User: The target is a STAS domain-containing protein from Flavobacteriaceae, and the binder is an 85-residue minibinder.

Target sequence: MALTITQQDNTIFLEGTLNNSTIKNFKTHFGFVLNAHAGVTLNIEKVTEIDNSSMITLKEIYRNAVLNNNLFFVAGPRSEEIYEDFQFMNIA

Starting design: SSKILKELLIVLLKFIIRVFKRVRKESKDKELRKASKSAIKRAEKLKKEVKKHKGDDYSGIIEEVKQLQKEHYRMDDLFNLLNSQ

The two are predicted to dock like this:
Amino acid sequence: MALTITQQDNTIFLEGTLNNSTIKNFKTHFGFVLNAHAGVTLNIEKVTEIDNSSMITLKEIYRNAVLNNNLFFVAGPRSEEIYEDFQFMNIA
Amino acid sequence: SSKILKELLIVLLKFIIRVFKRVRKESKDKELRKASKSAIKRAEKLKKEVKKHKGDDYSGIIEEVKQLQKEHYRMDDLFNLLNSQ
């Protein structure tokens, strides 16, 4: 399954699979949206699969947003699950 | 839109509070435990304020959330440094 990325305002909608081969497209798009807005909402409602490497990448993106005084929200029914995985991952 | 932002903030603050509580429970450093206890109080108060907030202007709440996010990473960094020694 590929990854489809769409955007409305400061919300990025992901659909499909986040893995090592699809995460680069998301990182590029995320950087673009973050530079255009003071914050980003990532909607993962239609994401069916996220591998461990993608979770590490999401945590790094979240950390960098925070350090640059930007808001980063995760939205969707799995958002609390994603946030909890952030707290158990390597910070450095 | 305002209802959506409120729910996003509540979920994020729940996460931040869990991080602070982990630091408080697991840190061997007395000062870090004191700092995390204070941060929990601030975050819980802010979460209650978000739940009660009326209107569409969240700018003050957002600024406080940004400060708590920075404190979250400061504490997480210190916790990992101190516990890795």

How does this design sit on the target?

Model: The binder's first helix lies across target Phe73 and Tyr83 and reaches Glu80, Glu84 and Gln87. Its third helix meets the target from Tyr62 to Leu71 and touches Ile91. All structures and binding effects here come from computation rather than experiment.

User: Binder Leu9 rests on target Phe73, while binder Lys66 touches target Leu71 and hydrogen-bonds to the Asn69 backbone. Any binding benefit from Leu9Asp with Lys66Trp?

Model: None. The pair is a large predicted liability, and no reliable pose emerges. Pressing a carboxylate against an aromatic ring is probably costly, though the bulky tryptophan may share the blame.

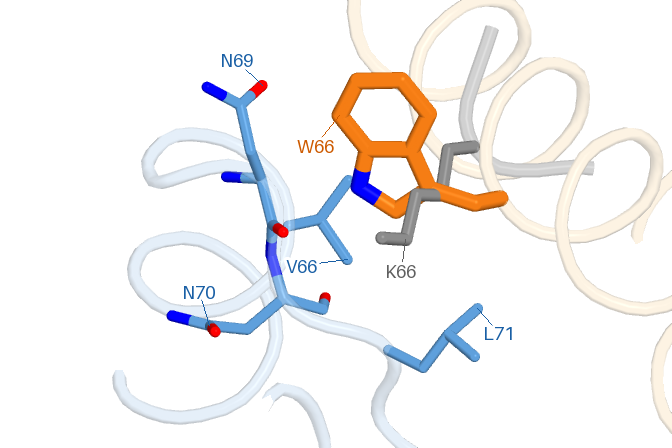
Binder Lys66Trp near target Asn69 and Leu71, with the old side chain gray, the new one orange and target residues blue. Throughout, dashed lines are the polar contacts of just the one model drawn; the text goes by what most predictions agree on, which may be fewer bonds.

User: Binder Glu44, in the second helix, has no stable target contact, and binder Asp77 forms a salt bridge with target Arg63. What's the effect of Glu44Lys with Asp77Glu?

Model: Positive, by prediction. Neither new residue holds a steady contact with the target, so the contacts don't explain the gain. Both swaps enter the parent sequence, the best design so far, on which variants are built.

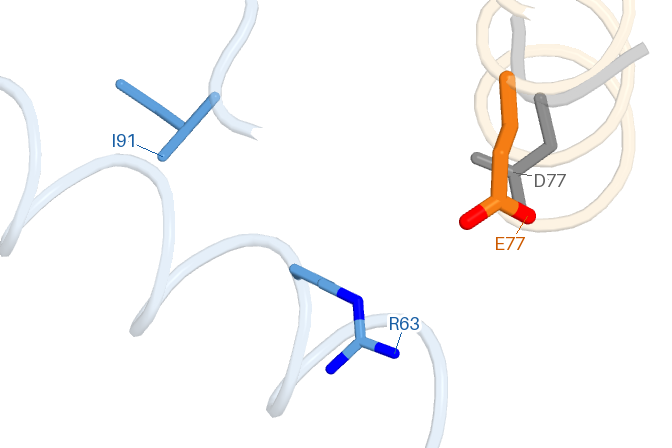
Binder Asp77Glu near target Arg63 and Ile91.

User: Binder Leu8 sits against target strand residues Thr41, Phe73 and Ala75, and binder Ile62 against target Leu71. What happens with Leu8Met and Ile62Leu?

Model: Predicted binding deteriorates. Both residues keep their partners, but binder Gln69 loses its hydrogen bond to target Tyr62. The original shapes may fit better, even though the replacements are also hydrophobic.

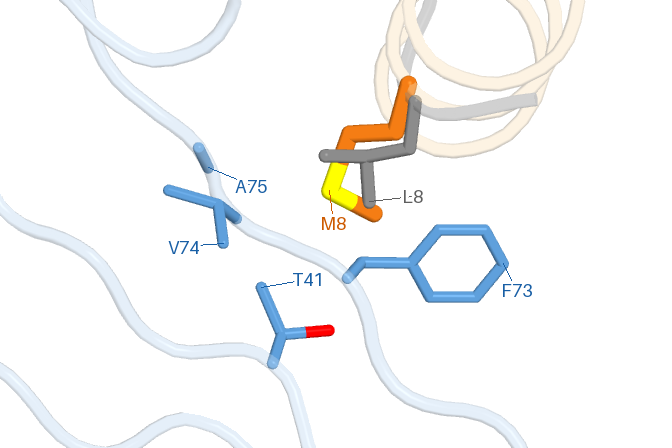
Binder Leu8Met near target Thr41, Phe73 and Ala75.

User: Binder Leu5 and Leu12 both touch target Phe73, and Leu12 also meets target Tyr83. Would Leu5Arg with Leu12Val make a stronger or weaker candidate?

Model: Far weaker, the prediction suggests, with no dependable pose. Adding charge and trimming a side chain beside the same aromatic patch could each disrupt packing.

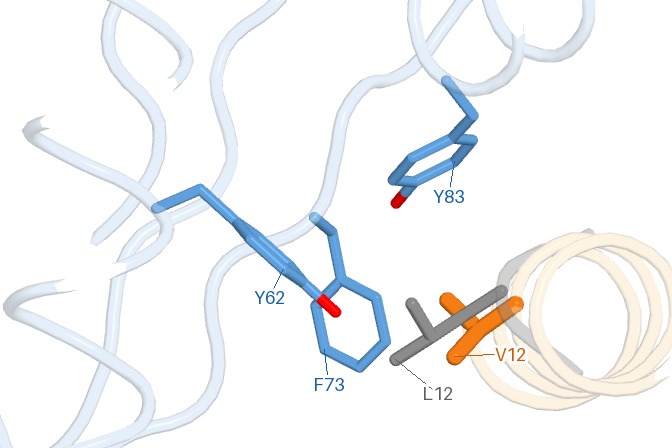
Binder Leu12Val near target Phe73 and Tyr83, with the variant laid onto the earlier design's pose.

User: Binder Gln69 touches target Val66 and hydrogen-bonds to Tyr62, while binder Lys70 bonds to target Asn69. Any benefit from Gln69Asn with Lys70Gln?

Model: No predicted benefit, no harm. The binder's new Asn69 keeps the bond to target Tyr62 and touches Leu71, while its Gln70 bonds to the target's Val66 backbone. These positions seem to accept other polar arrangements. The parent sequence stays.

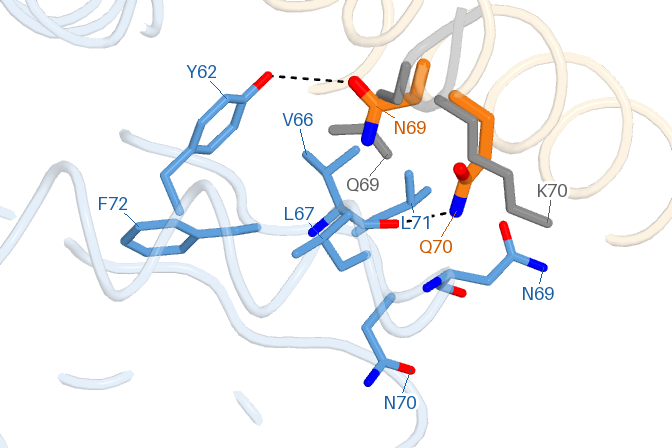
Binder Gln69Asn and Lys70Gln near target Tyr62, Val66, Asn69 and Leu71.

User: What's the effect of Leu12Val alone, where the binder's leucine meets target Phe73 and Tyr83?

Model: Strongly negative, as computed. Valine still reaches both rings, but binder Gln69 loses its bond to target Tyr62. A shorter, beta-branched side chain probably fills this space poorly. That could account for the earlier result with Leu5Arg, whose own effect remains unknown.

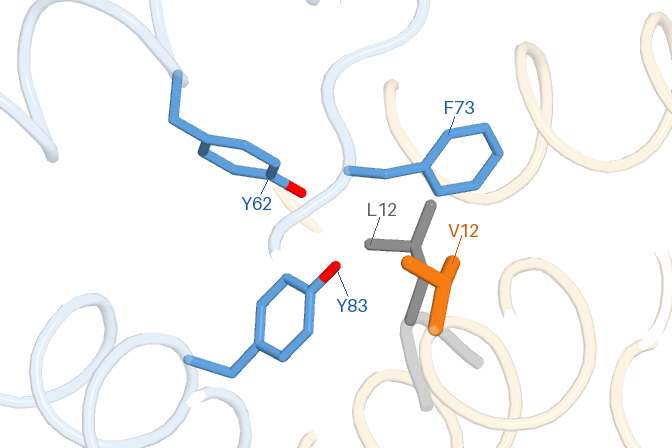
Binder Leu12Val near target Tyr62, Phe73 and Tyr83.

User: Back to binder Leu8, on target Thr41, Phe73 and Ala75, and binder Ile62, on target Leu71. What happens with Leu8Phe and Ile62Met?

Model: Binding is expected to deteriorate sharply, and the binder can't be placed with confidence. Phenylalanine may be too bulky against these strands, though methionine's part can't be separated out.

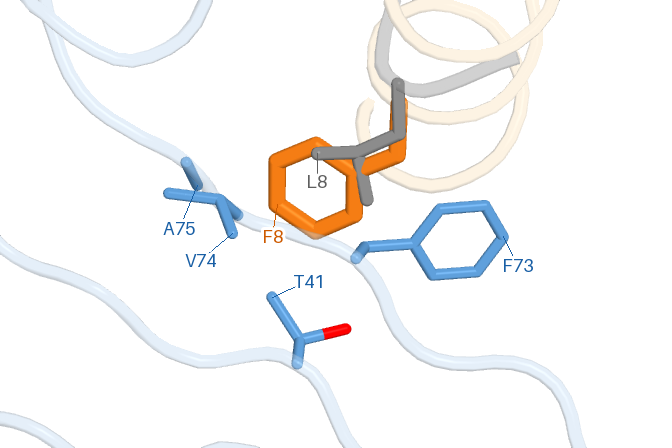
Binder Leu8Phe near target Thr41, Phe73 and Ala75.

User: Binder Lys14 forms a salt bridge with target Glu80, and binder Lys66 lies along target Asn69 and Leu71. Is Lys14His with Lys66Gln stronger or weaker?

Model: Weaker, as modelled. Gln66 touches target Leu71 and bonds to the Asn69 backbone, but His14 only grazes target Glu80. Binder His72 also loses contact with target Tyr62. Giving up a charge pair may contribute, since histidine is mostly neutral.

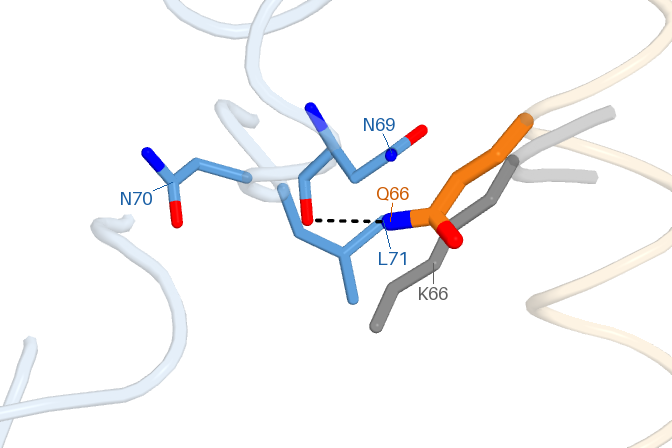
Binder Lys66Gln near target Asn69, Asn70 and Leu71.

User: Any benefit from Leu12Tyr, replacing the binder leucine that contacts target Phe73 and Tyr83?

Model: Yes, a predicted benefit. Tyrosine keeps both partners and adds packing and a hydrogen bond with target Tyr62. Binder Arg22 and His72 gain bonds to target Gln87, although some contacts go, including binder Leu5 on target Phe73. A ring with a polar tip seems to suit this aromatic cluster. Tyr12 joins the parent sequence.

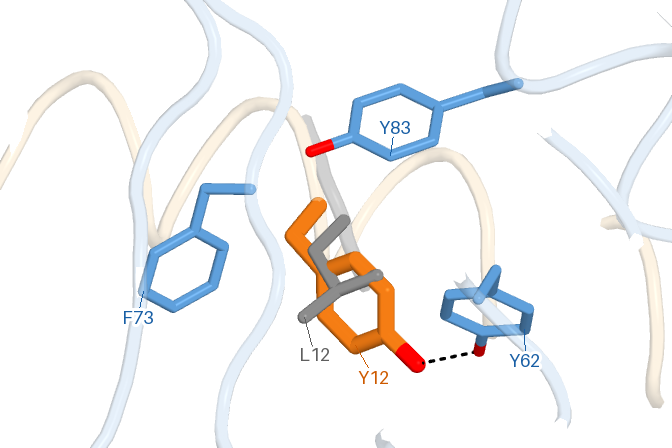
Binder Leu12Tyr near target Tyr62, Phe73 and Tyr83.

User: Binder Leu9 leans on target Phe73, and binder Gln69 on target Val66. What's the effect of Leu9Gln with Gln69Val?

Model: Strongly negative in the prediction, with no trustworthy pose. Both variants that make position 9 polar fare badly, suggesting that target Phe73 needs a hydrophobic neighbour, but each carries a second swap.

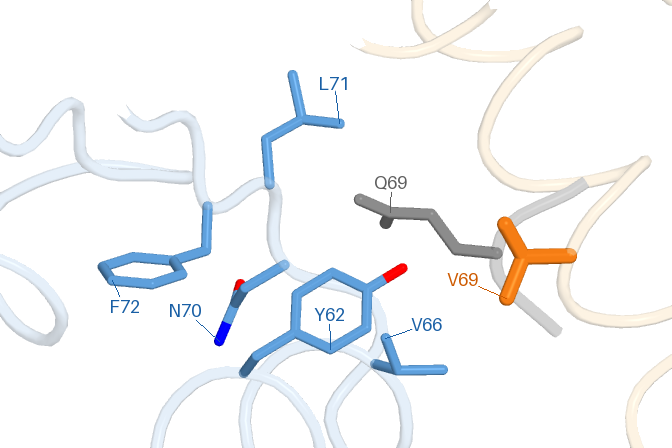
Binder Gln69Val near target Tyr62, Val66 and Leu71, with the variant laid onto the earlier design's pose.

User: Binder Lys70 hydrogen-bonds to target Asn69. What happens with Lys70Gln alone?

Model: Predicted binding stays about level. Glutamine bonds to the target's Val66 backbone instead, so the positive charge seems dispensable. The parent sequence keeps lysine.

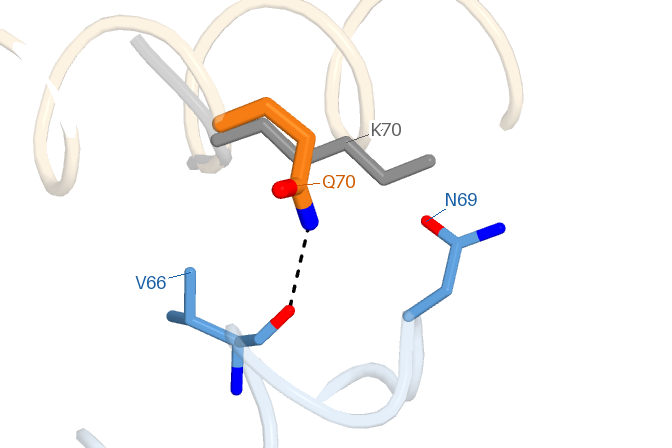
Binder Lys70Gln near target Val66 and Asn69.

User: Binder Ile16 just brushes target Tyr62, and binder Asn80 touches target Ile91. Would Ile16Leu with Asn80Phe be stronger or weaker?

Model: Stronger, the prediction suggests. Leu16 remains marginal, Phe80 lies against target Asn90, and binder Gln69 gains a bond to the target's Asn70 backbone. The ring may give the target's tail a broader surface to rest on, but neither swap is isolated. Both join the parent sequence.

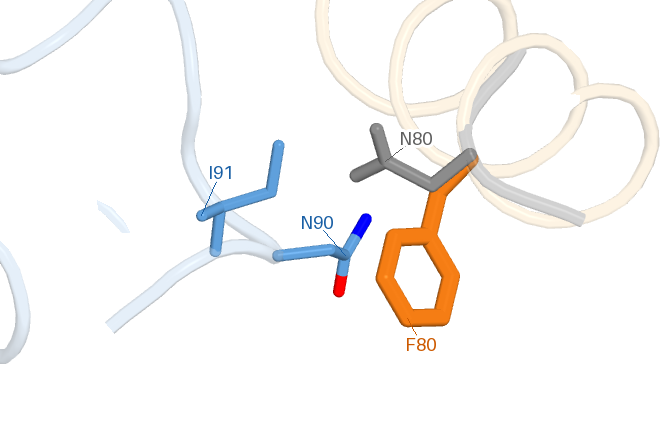
Binder Asn80Phe near target Asn90 and Ile91.

User: Binder Gln69 now contacts target Val66 and Asn70. Binder His72 bonds to target Tyr62 and the Gln87 backbone, and touches Met89. Any benefit from Gln69Asn with His72Gln?

Model: Neither benefit nor harm is predicted. The asparagine still meets target Val66, and the glutamine keeps the target Tyr62 bond and Met89 contact. Its amide can apparently stand in for histidine as a hydrogen-bond partner. The parent sequence is unchanged.

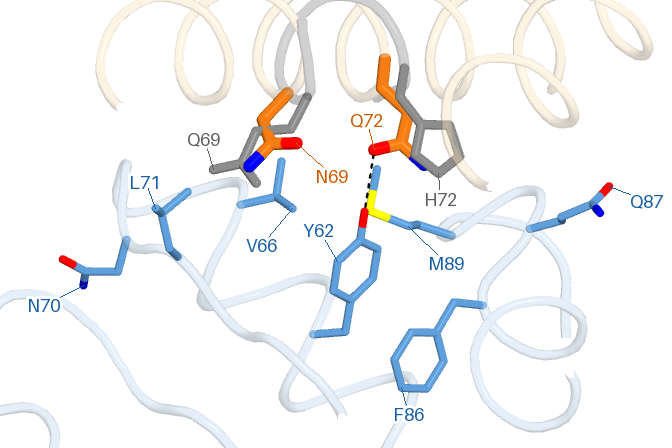
Binder Gln69Asn and His72Gln near target Tyr62, Val66, Gln87 and Met89.

User: Binder Tyr12 meets target Tyr62, Phe73 and Tyr83, while binder Phe15 covers target Tyr83, Phe86 and Gln87. What's the effect of Tyr12Trp with Phe15Asn?

Model: Strongly negative, as modelled. Trp12 keeps target Phe73 and Tyr83, bonding to the latter, but loses Tyr62. Asn15 bonds to target Ser79 and touches Glu80 and Tyr83, leaving Phe86 and Gln87. The new hydrogen bonds apparently can't replace the lost aromatic fit, and either swap could be responsible.

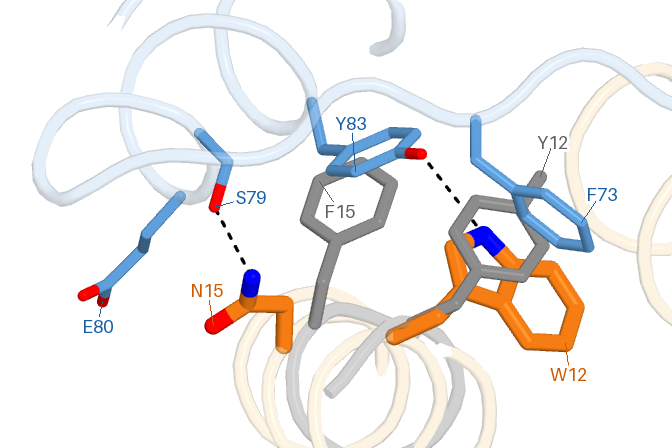
Binder Tyr12Trp and Phe15Asn near target Phe73, Ser79, Glu80 and Tyr83, with the old binder laid onto the new pose.

User: Binder Asp76 touches target Phe88 and hydrogen-bonds to the Met89 and Asn90 backbones and the Asn90 side chain. Binder Phe80 also meets that asparagine. What happens with Asp76His and Phe80Thr?

Model: Binding is predicted to deteriorate. His76 touches target Met89 and Asn90 but keeps only the Met89 backbone bond, and Thr80 makes no lasting contact. A compact carboxylate may suit this loop better, and losing the ring may also matter.

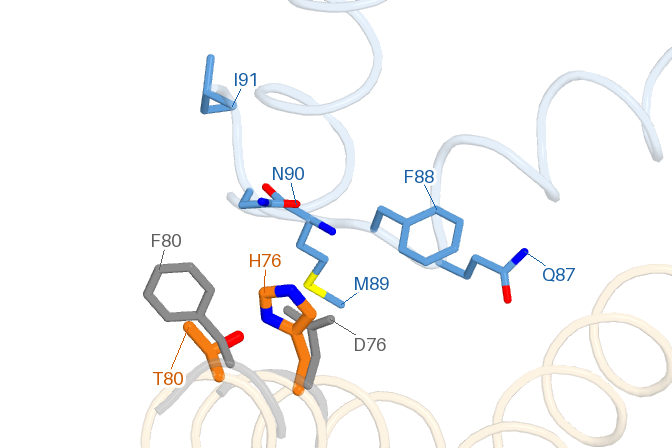
Binder Asp76His and Phe80Thr near target Phe88, Met89 and Asn90.

User: Binder Val19 sits against target Gln87. Would Val19Leu be a stronger or weaker candidate?

Model: Far weaker, by prediction. Leucine still touches target Gln87, but binder His72 loses its hold on that residue, and binder Asp76 loses a bond to target Asn90. The longer side chain may crowd the end of the target's helix and disturb the adjoining loop.

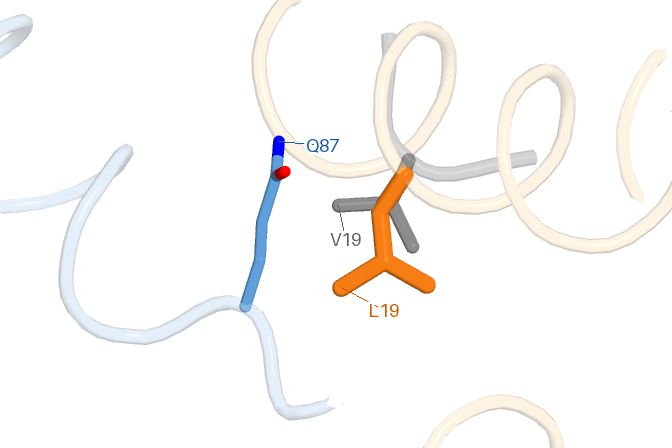
Binder Val19Leu near target Gln87.

User: Which design is best overall?

Model: The one carrying Leu12Tyr, Ile16Leu, Glu44Lys, Asp77Glu and Asn80Phe. Its predicted binding is far better than the starting design's, and its interface is modelled with confidence.

Final design: SSKILKELLIVYLKFLIRVFKRVRKESKDKELRKASKSAIKRAKKLKKEVKKHKGDDYSGIIEEVKQLQKEHYRMDELFFLLNSQ

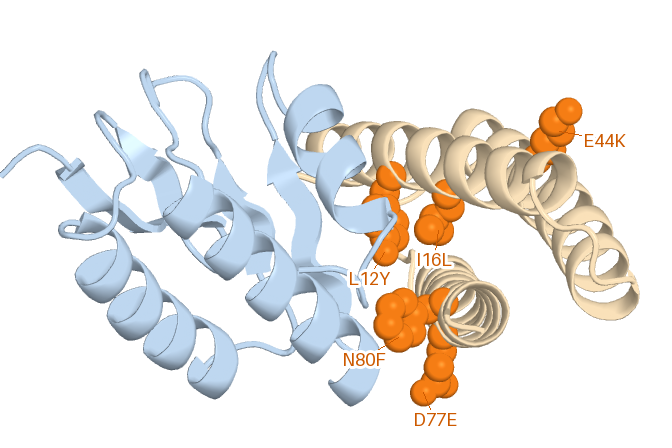
The whole final complex, with the target pale blue, the binder pale orange and side chains that differ from the start as orange spheres.

User: What does this target want from a binder?

Model: The predictions favor a closely fitted, largely hydrophobic face on the first helix. The clearest preferences are tyrosine at binder position 12, reaching target Tyr62, Phe73 and Tyr83, and a small valine at 19 against target Gln87. Paired swaps also support keeping binder Leu8, Leu9 and the third helix's Ile62 on the target's strands, and binder Phe15 on target Tyr83 and Phe86.

Further along the third helix, they favor hydrogen-bonding side chains. Binder positions 69, 70 and 72 tolerate amide replacements, while Asp76 and an aromatic residue at 80 together appear to suit the target's terminal loop.

They argue against shrinking binder position 12 to valine or enlarging 19 to leucine. Less certainly, they disfavor polar residues at 9 or 15, extra bulk at 8, and removing the positive charges at 14 and 66.